User: What surface of the target does this 68-residue minibinder cover? The target is a pentapeptide repeat-containing protein from Bacteria.
Target: MPSPRALTKDEVVDMVRRGESLDGADLRGTDLSGIDLAGRSLRHAKLGEALLVRANLSGTDLSGASLWHADLKYADLSGANLEDADLDFCDLEGVTLKGARIRKTTFPLRRVAMSDVMASVQTGRRLTVNEDDGDEEDPI
Starting binder: MSVEEELKELSKEIKKIIKDPELLKEAIEFVKKVLEKAEESKKKEPKEPTESNKEFAKKQFLLWYKFQ

Co-folded model of the target and the binder:
């Protein structure tokens, strides 16, 4: 009886080639660095601790996905749908978010400035990860 | 402080900002989700002691609100 396992990079590539959906896919801990998933659907995917360094995720539907602790350094999330996605504890250094949908997205705001996220969504400016974030603009 | 207590405190602040009942419901549901996930994360990543879950959730709410 096989235990559930995260898909390998080769399995993901094969699924993409076959036009198969990656919605709900278990990709936890999978090394997907450099992968091209542009425009694909990964709604509710489990990407916790995945390596997505320099991945092309432009236009990807990641709504509801969990990317908790994922390494996204220099990934392209331009135009991605991140609604309800959880990016807490992600490494977002160098990520661009131009035109991404971030409604109800949880960002690692302990280390990424809120203003940087807003600027990246508007302009594509690459994010910078900071140790101490003092960018509280408005008290509630 | 429990998630319920933090949610109650944040909800009072959010109600001062948002008057539309549907948007208010959505904001409170979002903040509750953030608080619940942050509480689960404490067991795994306790090394961030200077910011409470409430302050983290407040930041997430403010970012969400700026895009409304």
């Amino acid at each position: 009886m096989p235990s559930p396992r995260a898909l390998t990079k080769d399995e993901v590539v094969d699924m993409v080639r076959r036009g198969e959906s990656l919605d709900g896919a278990d990709l936890r801990g999978t090394d997907l660095s450099g992968i091209d998933l542009a425009g694909r659907s990964l709604r509710h995917a489990k990407l916790g601790e995945a390596l997505l360094v320099r991945a092309n995720l432009s236009g990807t539907d990641l709504s509801g996905a969990s990317l908790w602790h994922a390494d996204l350094k220099y990934a392209d999330l331009s135009g991605a749908n991140l609604e309800d996605a959880d990016l807490d504890f992600c490494d977002l250094e160098g990520v661009t978010l131009k035109g991404a949908r971030i409604r109800k997205t949880t960002f690692p705001l302990r280390r990424v400035a809120m203003s940087d996220v807003m600027a990246s969504v508007q302009t594509g400016r690459r994010l910078t990860v900071n140790e101490d974030d003092g960018d509280e603009e408005d008290p509630i | 402080m429990s998630v319920e207590e933090e949610l109650k405190e944040l909800s009072k602040e959010i109600k001062k900002i948002i008057k539309d009942p549907e948007l208010l419901k959505e904001a409170i549901e979002f903040v509750k989700k953030v608080l619940e996930k942050a509480e689960e994360s404490k067991k795994k990543e306790p090394k961030e002691p200077t910011e409470s879950n409430k302050e983290f959730a407040k930041k997430q709410f403010l970012l969400w609100y700026k895009f409304q």

Advisor: It covers a mixed surface. At one end, the target's I102, M114, V117, M118 and V121 form a greasy patch. Beside it runs a loop from R103 to R110, basic at both ends. Beyond lie acidic D84, D86 and D88, aromatic W68 and F89, and H69. The target's tail, rich in aspartate and glutamate, ends at I140. The binder's helix 3 covers the greasy patch and the loop, while helix 2 and the loop after it face the rest. Structures and outcomes alike are computed predictions, and no experiment has checked any of them.

User: Take F to Y at position 56 with K to E at position 66, both in helix 3. F56 packs against the target's D88, T106 and R110; K66 lies on M114 and M118. What happens?

Advisor: The modelled interface stays about level, so the starting design remains the incumbent. Y56 hydrogen-bonds to the target's D88 and to the backbone of F107, and packs on D88, L109 and R110. E66 keeps M118 but loses M114. The pose shifts, and S41 lets go of W68. Probably the new polar contacts and the losses roughly cancel.

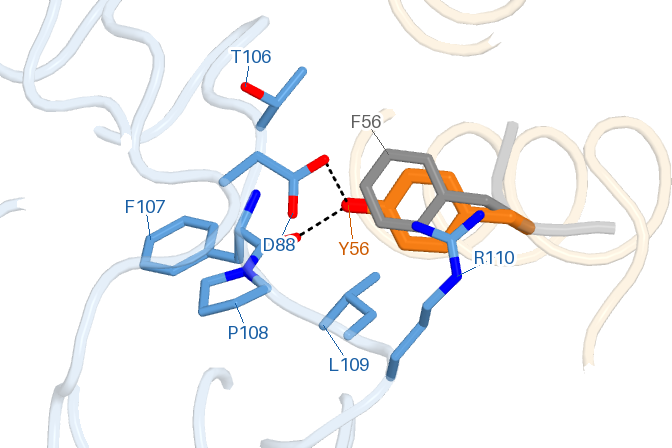
F to Y at position 56: old side chain gray, new one orange, and the target's D88, T106, F107, P108, L109 and R110 blue. Dashes in these pictures mark polar contacts in a single prediction; the text goes by what most predictions agree on, which may be fewer bonds.

User: Next, I to V at position 17 in helix 1 and F to V at position 61 in helix 3. Both old residues pack on the target's final residue, I140. Does trimming them matter?

Advisor: Hardly: the modelled interface is essentially unchanged, and neither mutation is kept. V17 still packs on I140, while V61 only grazes it. S41 also loses its packing on W68. Both new side chains remain hydrophobic, only smaller, which may be why so little changes.

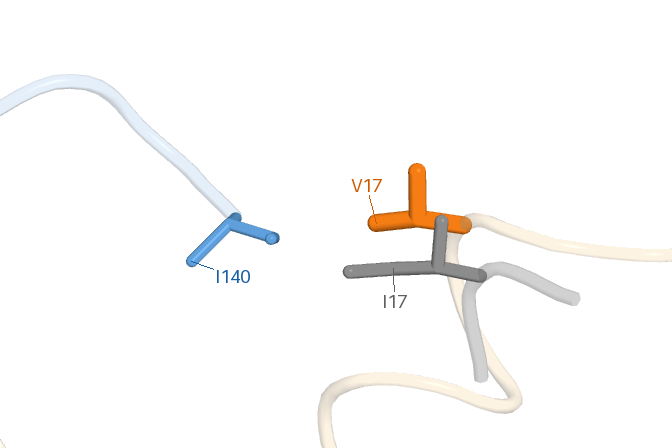
I to V at position 17, beside the target's I140.

User: What about F to L at position 56, together with Q to R at position 68 at the binder's end? F56 packs on the target's D88, T106 and R110, and Q68 hydrogen-bonds to R103.

Advisor: Again there is no real change, and the incumbent stands. L56 packs on L109 and R110, giving up D88 and T106. R68 reaches R103 only through its own backbone. Leucine is still hydrophobic, so it plausibly preserves enough of the packing at position 56.

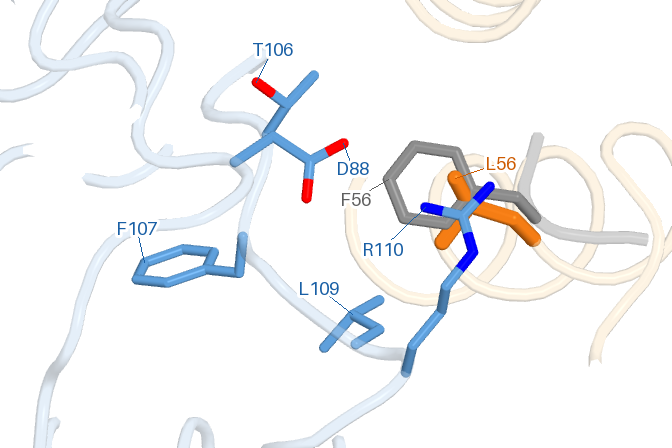
F to L at position 56, with the target's D88, T106, F107, L109 and R110.

User: Now three mutations: E to A at position 45, E to K at position 48 and Q to N at position 60. E45, in the loop after helix 2, hydrogen-bonds to the target's H69 and packs on H69 and F89. E48 has no lasting contact. Q60, in helix 3, packs on T106 and L109 and hydrogen-bonds to the backbone of F107.

Advisor: This time the modelled interface improves, and all three are carried forward. A45 merely brushes F89, K48 still touches nothing steadily, and N60 repeats every contact Q60 made. The gains come from unmutated neighbors: F30 reaches T105, V34 reaches T106 and F56 reaches P108. Those may help, but the contacts don't show which mutation brings them.

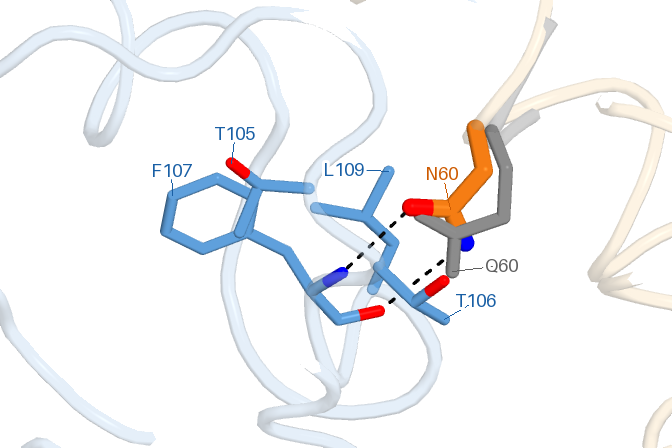
Q to N at position 60, with the target's T105, T106, F107 and L109.

User: On that new incumbent, S becomes I at position 41, F becomes K at position 56 and Y becomes V at position 65. S41, in helix 2, hydrogen-bonds to the target's W68 and packs on W68 and F89. F56 packs on D88, T106, F107, P108 and R110. Y65 has no steady contact.

Advisor: The modelled interface deteriorates severely, and the set is dropped. The model cannot place the binder reliably, so there are no new contacts to interpret. Lysine swaps a hydrophobic ring for a charge near the target's R110, a likely problem, though the three mutations can't be separated.

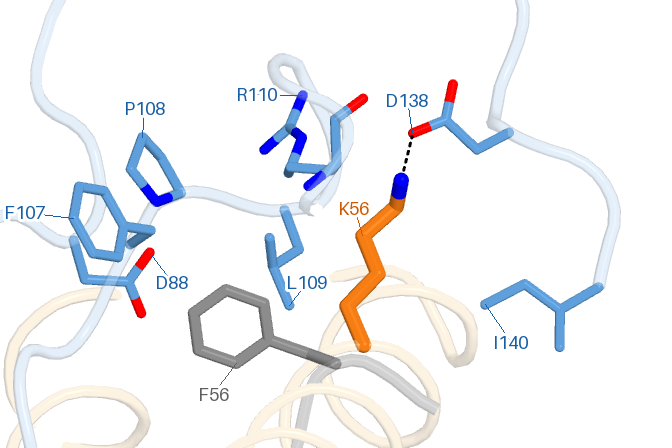
F to K at position 56, with the target's D88, F107, P108, L109, R110, D138 and I140.

User: How about K to R at position 44 in helix 2, with Y to F at position 65 in helix 3? K44 packs on the target's W68; Y65 touches nothing steadily.

Advisor: The result is a near tie, so the incumbent is retained. R44 packs on W68 just as K44 did, F65 remains out of contact, and S41 loses its packing on W68. Swapping one positive side chain for another changes little here.

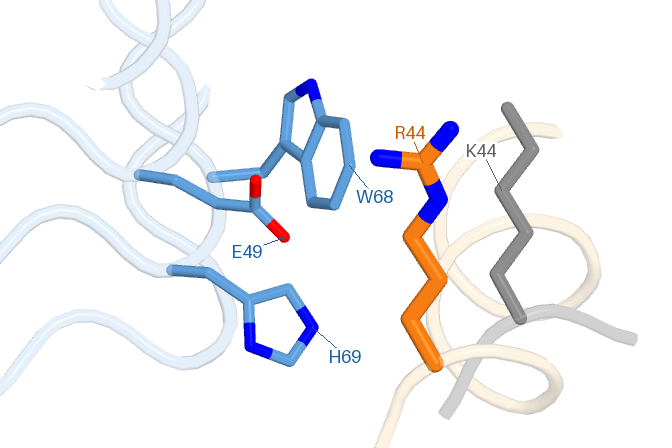
K to R at position 44, with the target's E49, W68 and H69.

User: Consider F to M at position 30 and K to R at position 37, both in helix 2. F30 packs on the target's K104 and T105; K37 has only marginal contact with D86.

Advisor: The modelled interface deteriorates, and neither mutation is kept. R37 does form a salt bridge with D86, but M30 loses all steady contact with the target. The likeliest reading is that losing the aromatic packing at position 30 costs more than the new charge pair returns.

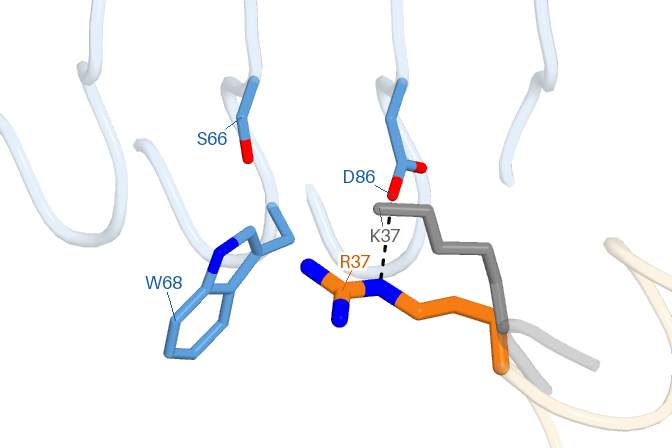
K to R at position 37, with the target's S66, W68 and D86.

User: Then T to K at position 50, in the loop before helix 3, and W to F at position 64 in helix 3. T50 makes no steady contact, while W64 packs on the target's R103 and K104.

Advisor: Here the modelled interface improves, and the pair joins the incumbent. K50 now packs on G134. F64 keeps K104 but not R103, and L63 loses L109. A lysine suits the acidic tail around G134, which may contribute; the contacts alone don't account for the gain or divide the credit.

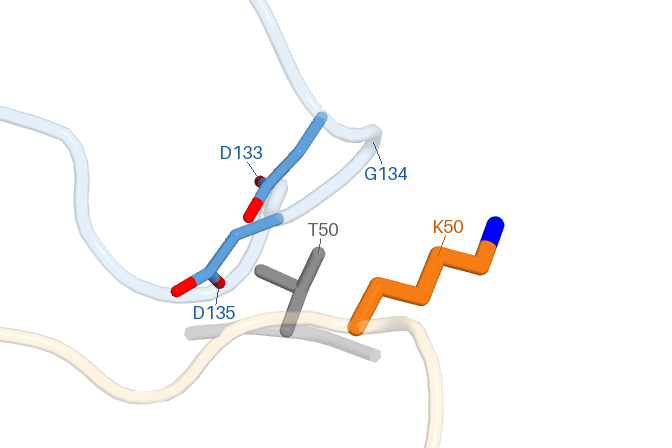
T to K at position 50, with the target's D133, G134 and D135.

User: In the same region, K to R at position 47, K to D at position 50 and F to A at position 64. K47 just grazes the target's D135, K50 packs on G134 and F64 packs on K104.

Advisor: The modelled interface deteriorates, leaving the incumbent as it was. R47 has no steady contact, D50 only skims R110, and A64 makes slight contact with I102, R103 and K104. K37 gains a salt bridge with D86 and N53 a hydrogen bond to R110, but L62, K66 and F67 each lose a contact on the greasy patch. Alanine is probably too small at position 64, and aspartate puts a negative charge near an acidic tail.

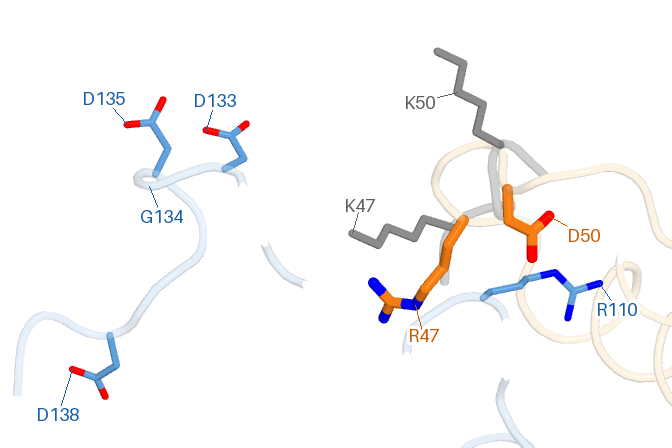
K to D at position 50 and K to R at position 47, with the target's R110, D133, G134, D135 and D138.

User: What if E becomes P at position 51, L becomes A at position 62 and F becomes A at position 67? E51, in the loop, barely meets the target's R110 and D133. In helix 3, L62 packs on M114, and F67 on I102, M118 and V121.

Advisor: There is a large deterioration in the modelled interface, and all three are rejected. No dependable placement emerges, so the new side chains can't be read. Two of the mutations shrink hydrophobic residues over the greasy patch, a plausible cause, but proline's share is unknown.

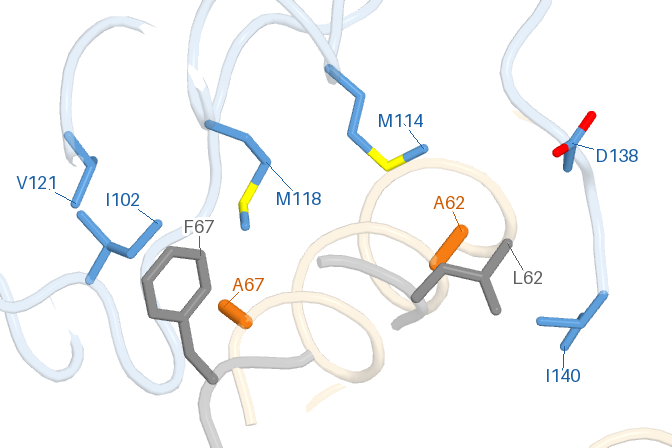
F to A at position 67 and L to A at position 62, with the target's I102, M114, M118, V121, D138 and I140.

User: Suppose three positions return to their starting residues: K to T at position 50, N to Q at position 60 and F to W at position 64. K50 packs on the target's G134. N60 packs on T106 and L109 and hydrogen-bonds to the backbone of F107. F64 packs on K104.

Advisor: The modelled interface falls far behind the incumbent, which stays. T50 only touches the edges of D133 and G134, Q60 makes the same contacts as N60, and W64 covers both R103 and K104. F30, V34 and F56 lose T105, T106 and P108 respectively. These modest losses don't fully explain so large a drop.

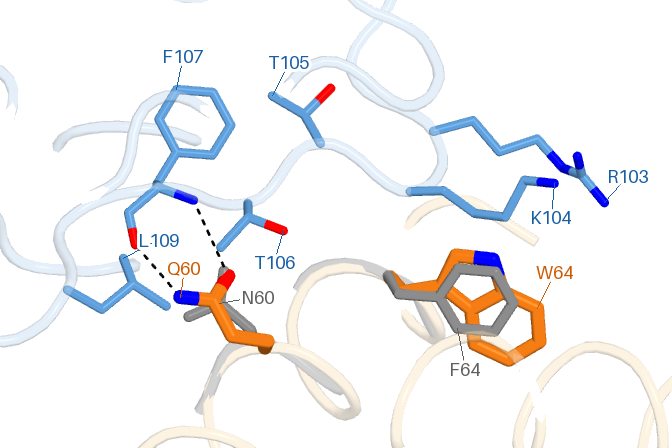
N to Q at position 60 and F to W at position 64, with the target's R103, K104, T105, T106, F107 and L109.

User: Next come E to R at position 26 and A to V at position 38, both in helix 2, plus F to W at position 64. E26 forms salt bridges with the target's R103 and K104 and packs on K104. A38 lightly touches R110, and F64 packs on K104.

Advisor: Another steep deterioration; the incumbent is untouched. The model offers no trustworthy arrangement to inspect. R26 would set a positive charge against two basic residues, a likely source of trouble, but the other two mutations may share the blame.

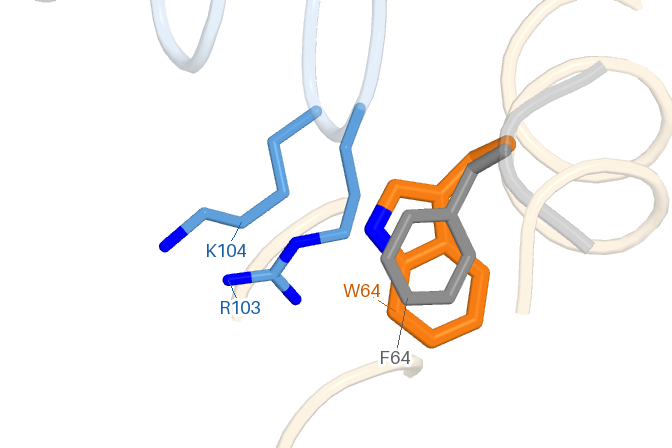
F to W at position 64, with the target's R103 and K104.

User: And E to H at position 51, L to Q at position 63 and F to L at position 67? E51 has slight contact with the target's R110 and D133. L63 packs on I102, F107, M114, V117 and M118; F67 packs on I102, M118 and V121.

Advisor: The modelled interface collapses relative to the incumbent, so none is kept. With no reliable pose, the new contacts are unknown. Polar glutamine in place of L63, amid mostly hydrophobic neighbors, is a reasonable suspect, though this step can't isolate it.

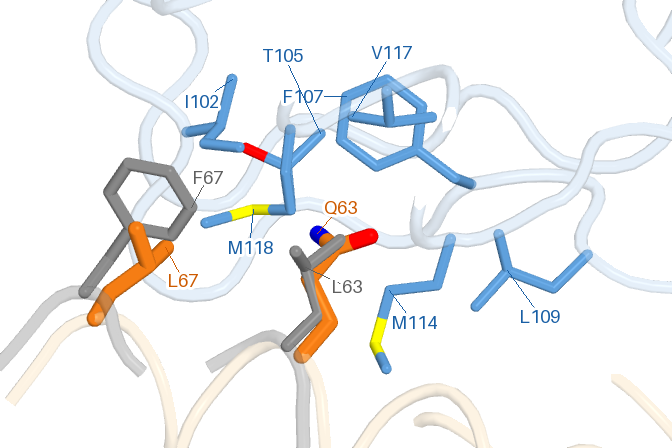
L to Q at position 63 and F to L at position 67, with the target's I102, T105, F107, L109, M114, V117 and M118.

User: Try K to Y at position 59 and F to V at position 67, both in helix 3. K59 packs on the target's L109 and hydrogen-bonds to its backbone. F67 packs on I102, M118 and V121.

Advisor: The modelled interface deteriorates, though not drastically, and the incumbent holds. Y59 still packs on L109 but loses the hydrogen bond. V67 keeps I102 and M118 and gives up V121. Nearby, L63 trades I102 for L109, and K66 loses M118. The smaller side chain at position 67 probably covers less of the greasy patch, while the lost hydrogen bond may also count.

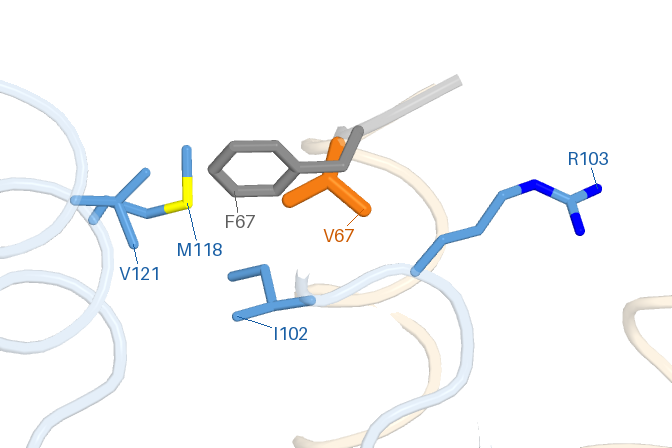
F to V at position 67, with the target's I102, R103, M118 and V121.

User: Now A to Q at position 38 in helix 2, and A back to E at position 45 in the loop. A38 lightly touches the target's R110, and A45 has no steady contact.

Advisor: The modelled interface improves, and both mutations enter the incumbent. Q38 hydrogen-bonds to D88 and R110, while E45 just reaches F89. E51 now packs on R110, forms a salt bridge with it and hydrogen-bonds to it through its own backbone; V34 loses T106. A polar side chain at position 38 suits these charged neighbors, a likely part of the gain.

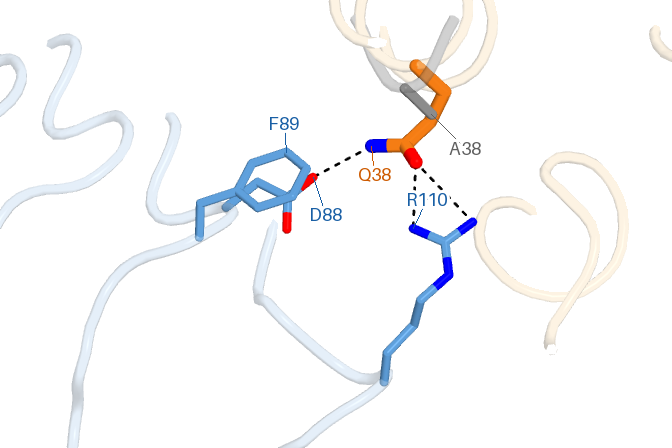
A to Q at position 38, with the target's D88, F89 and R110.

User: Then I to Y at position 17 in helix 1, K to R at position 44 in helix 2 and K back to E at position 48 in the loop. In this incumbent, none of the three old residues holds a steady contact with the target.

Advisor: The modelled interface improves again, and all three are carried forward. R44 packs on E49 and H69 and forms a salt bridge with E49. Y17 and E48 remain without steady contacts. The new charge pair is the visible candidate for the gain, but the same arginine brought no improvement earlier beside F65, so the credit stays shared.

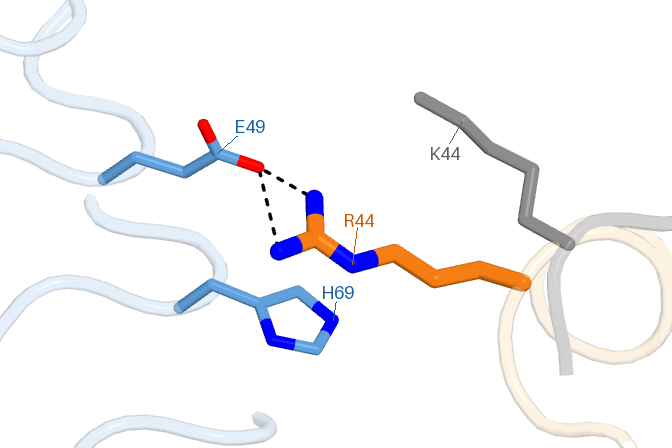
K to R at position 44, with the target's E49 and H69.

User: With that incumbent, what do E to M at position 26 and F to W at position 64 do? E26 makes salt bridges with the target's R103 and K104 and packs on K104. F64 packs on both residues too.

Advisor: They bring a large deterioration in the modelled interface, and the incumbent remains. M26 has no steady contact, and W64 keeps only K104. Losing the negative charge opposite two basic residues is a likely reason, although tryptophan's part can't be separated.

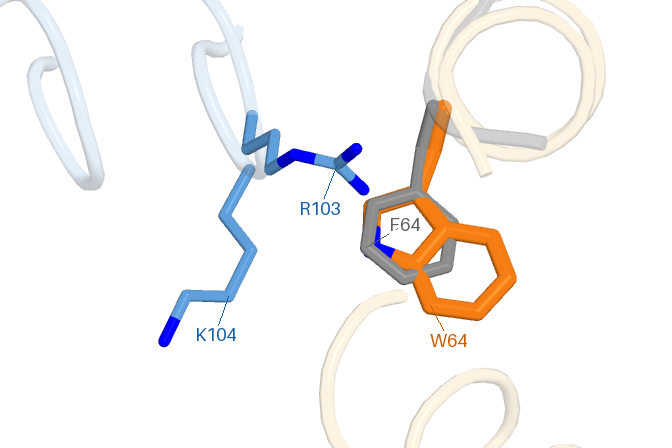
F to W at position 64, with the target's R103 and K104.

User: What about R to T at position 44 and L to Q at position 63? R44 packs on the target's E49 and H69 and has a salt bridge with E49. L63 packs on I102, F107, M114, V117 and M118.

Advisor: The modelled interface deteriorates sharply, and both are refused. The binder's placement is too uncertain to give new contacts. Threonine removes the charge facing E49, and glutamine puts polarity into a greasy pocket; either or both may be responsible.

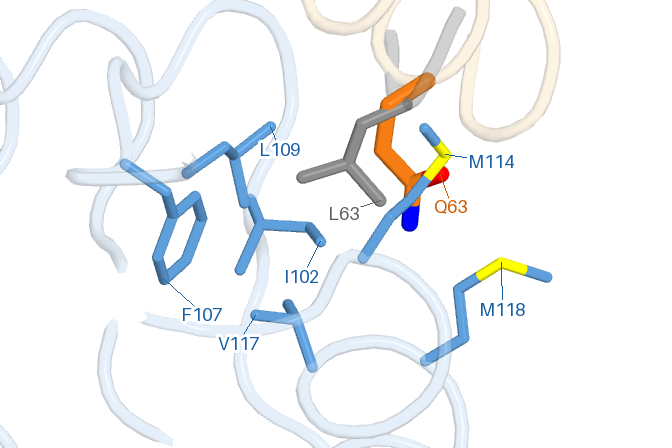
L to Q at position 63, laid onto the earlier design's pose, with the target's I102, F107, L109, M114, V117 and M118.

User: Consider P to Y at position 49 in the loop, with N to Q at position 60 and K to E at position 66 in helix 3. P49 packs on the target's R110. N60 packs on T106 and L109 and hydrogen-bonds to the backbone of F107. K66 packs on M114 and M118.

Advisor: The modelled interface barely moves, so the incumbent keeps its place. Y49 spreads over R110, D132, D133 and G134, Q60 matches N60's contacts, and E66 keeps only M118. K47 gains a salt bridge with D132, but E45 loses H69 and F89, and E51 loses its packing on R110. Gains and losses seem to balance.

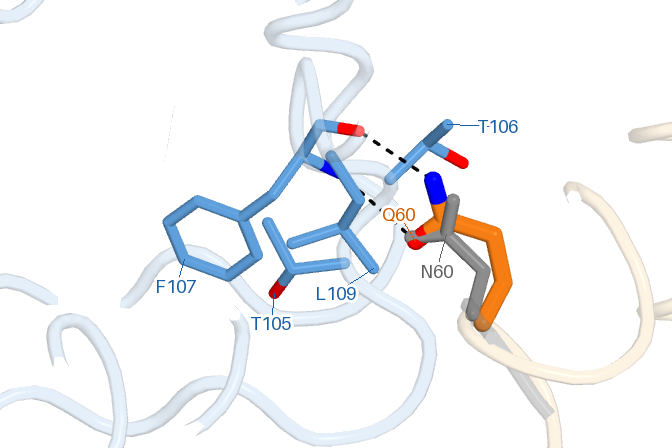
N to Q at position 60, with the target's T105, T106, F107 and L109.

User: Which design stands at the end, and how does it compare with the start?

Advisor: The best is the incumbent that took in Y17, R44 and E48. Its predicted interface is far better than the starting one, and the model is confident of it. It differs from the start by Y17, Q38, R44, K50, N60 and F64; positions 45 and 48 are back to glutamate.
Final binder: MSVEEELKELSKEIKKYIKDPELLKEAIEFVKKVLEKQEESKKREPKEPKESNKEFAKKNFLLFYKFQ

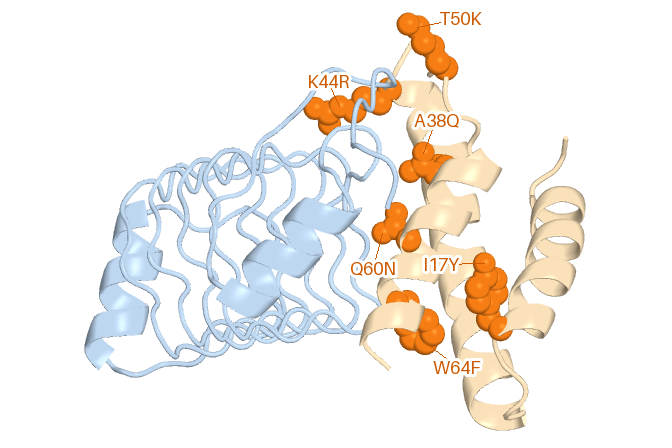
The whole final complex, target pale blue and binder pale orange, with the side chains that differ from the start as orange spheres.

User: So what does this target want from a binder?

Advisor: The predictions favor a hydrophobic helix 3 over the target's I102, M114, V117, M118 and V121. L63 and F67 carry that contact, with L62 beside them. Every set with glutamine at 63, or with alanine, leucine or valine at 67, does worse, though always in company. Position 56 tolerates phenylalanine, tyrosine or leucine, but lysine appears only in a failed set.

Facing R103 and K104, the predictions favor a negative residue at 26 and aromatics at 30 and 64. Phenylalanine looks safer than tryptophan at 64, but no step tests that swap alone. Near R110 and D88, polar Q38 and acidic E51 fit. Positive charge suits 44, opposite E49, and probably 50, by the acidic tail. K59 offers a useful hydrogen bond to L109's backbone, while asparagine and glutamine make the same contacts at 60.

What to avoid is polarity or shrinkage in the greasy patch, positive charge at 26 and negative charge at 50. Contacts with I140 seem dispensable: the final design has none. Because mutations came in groups, these are leanings to test one at a time, not settled rules.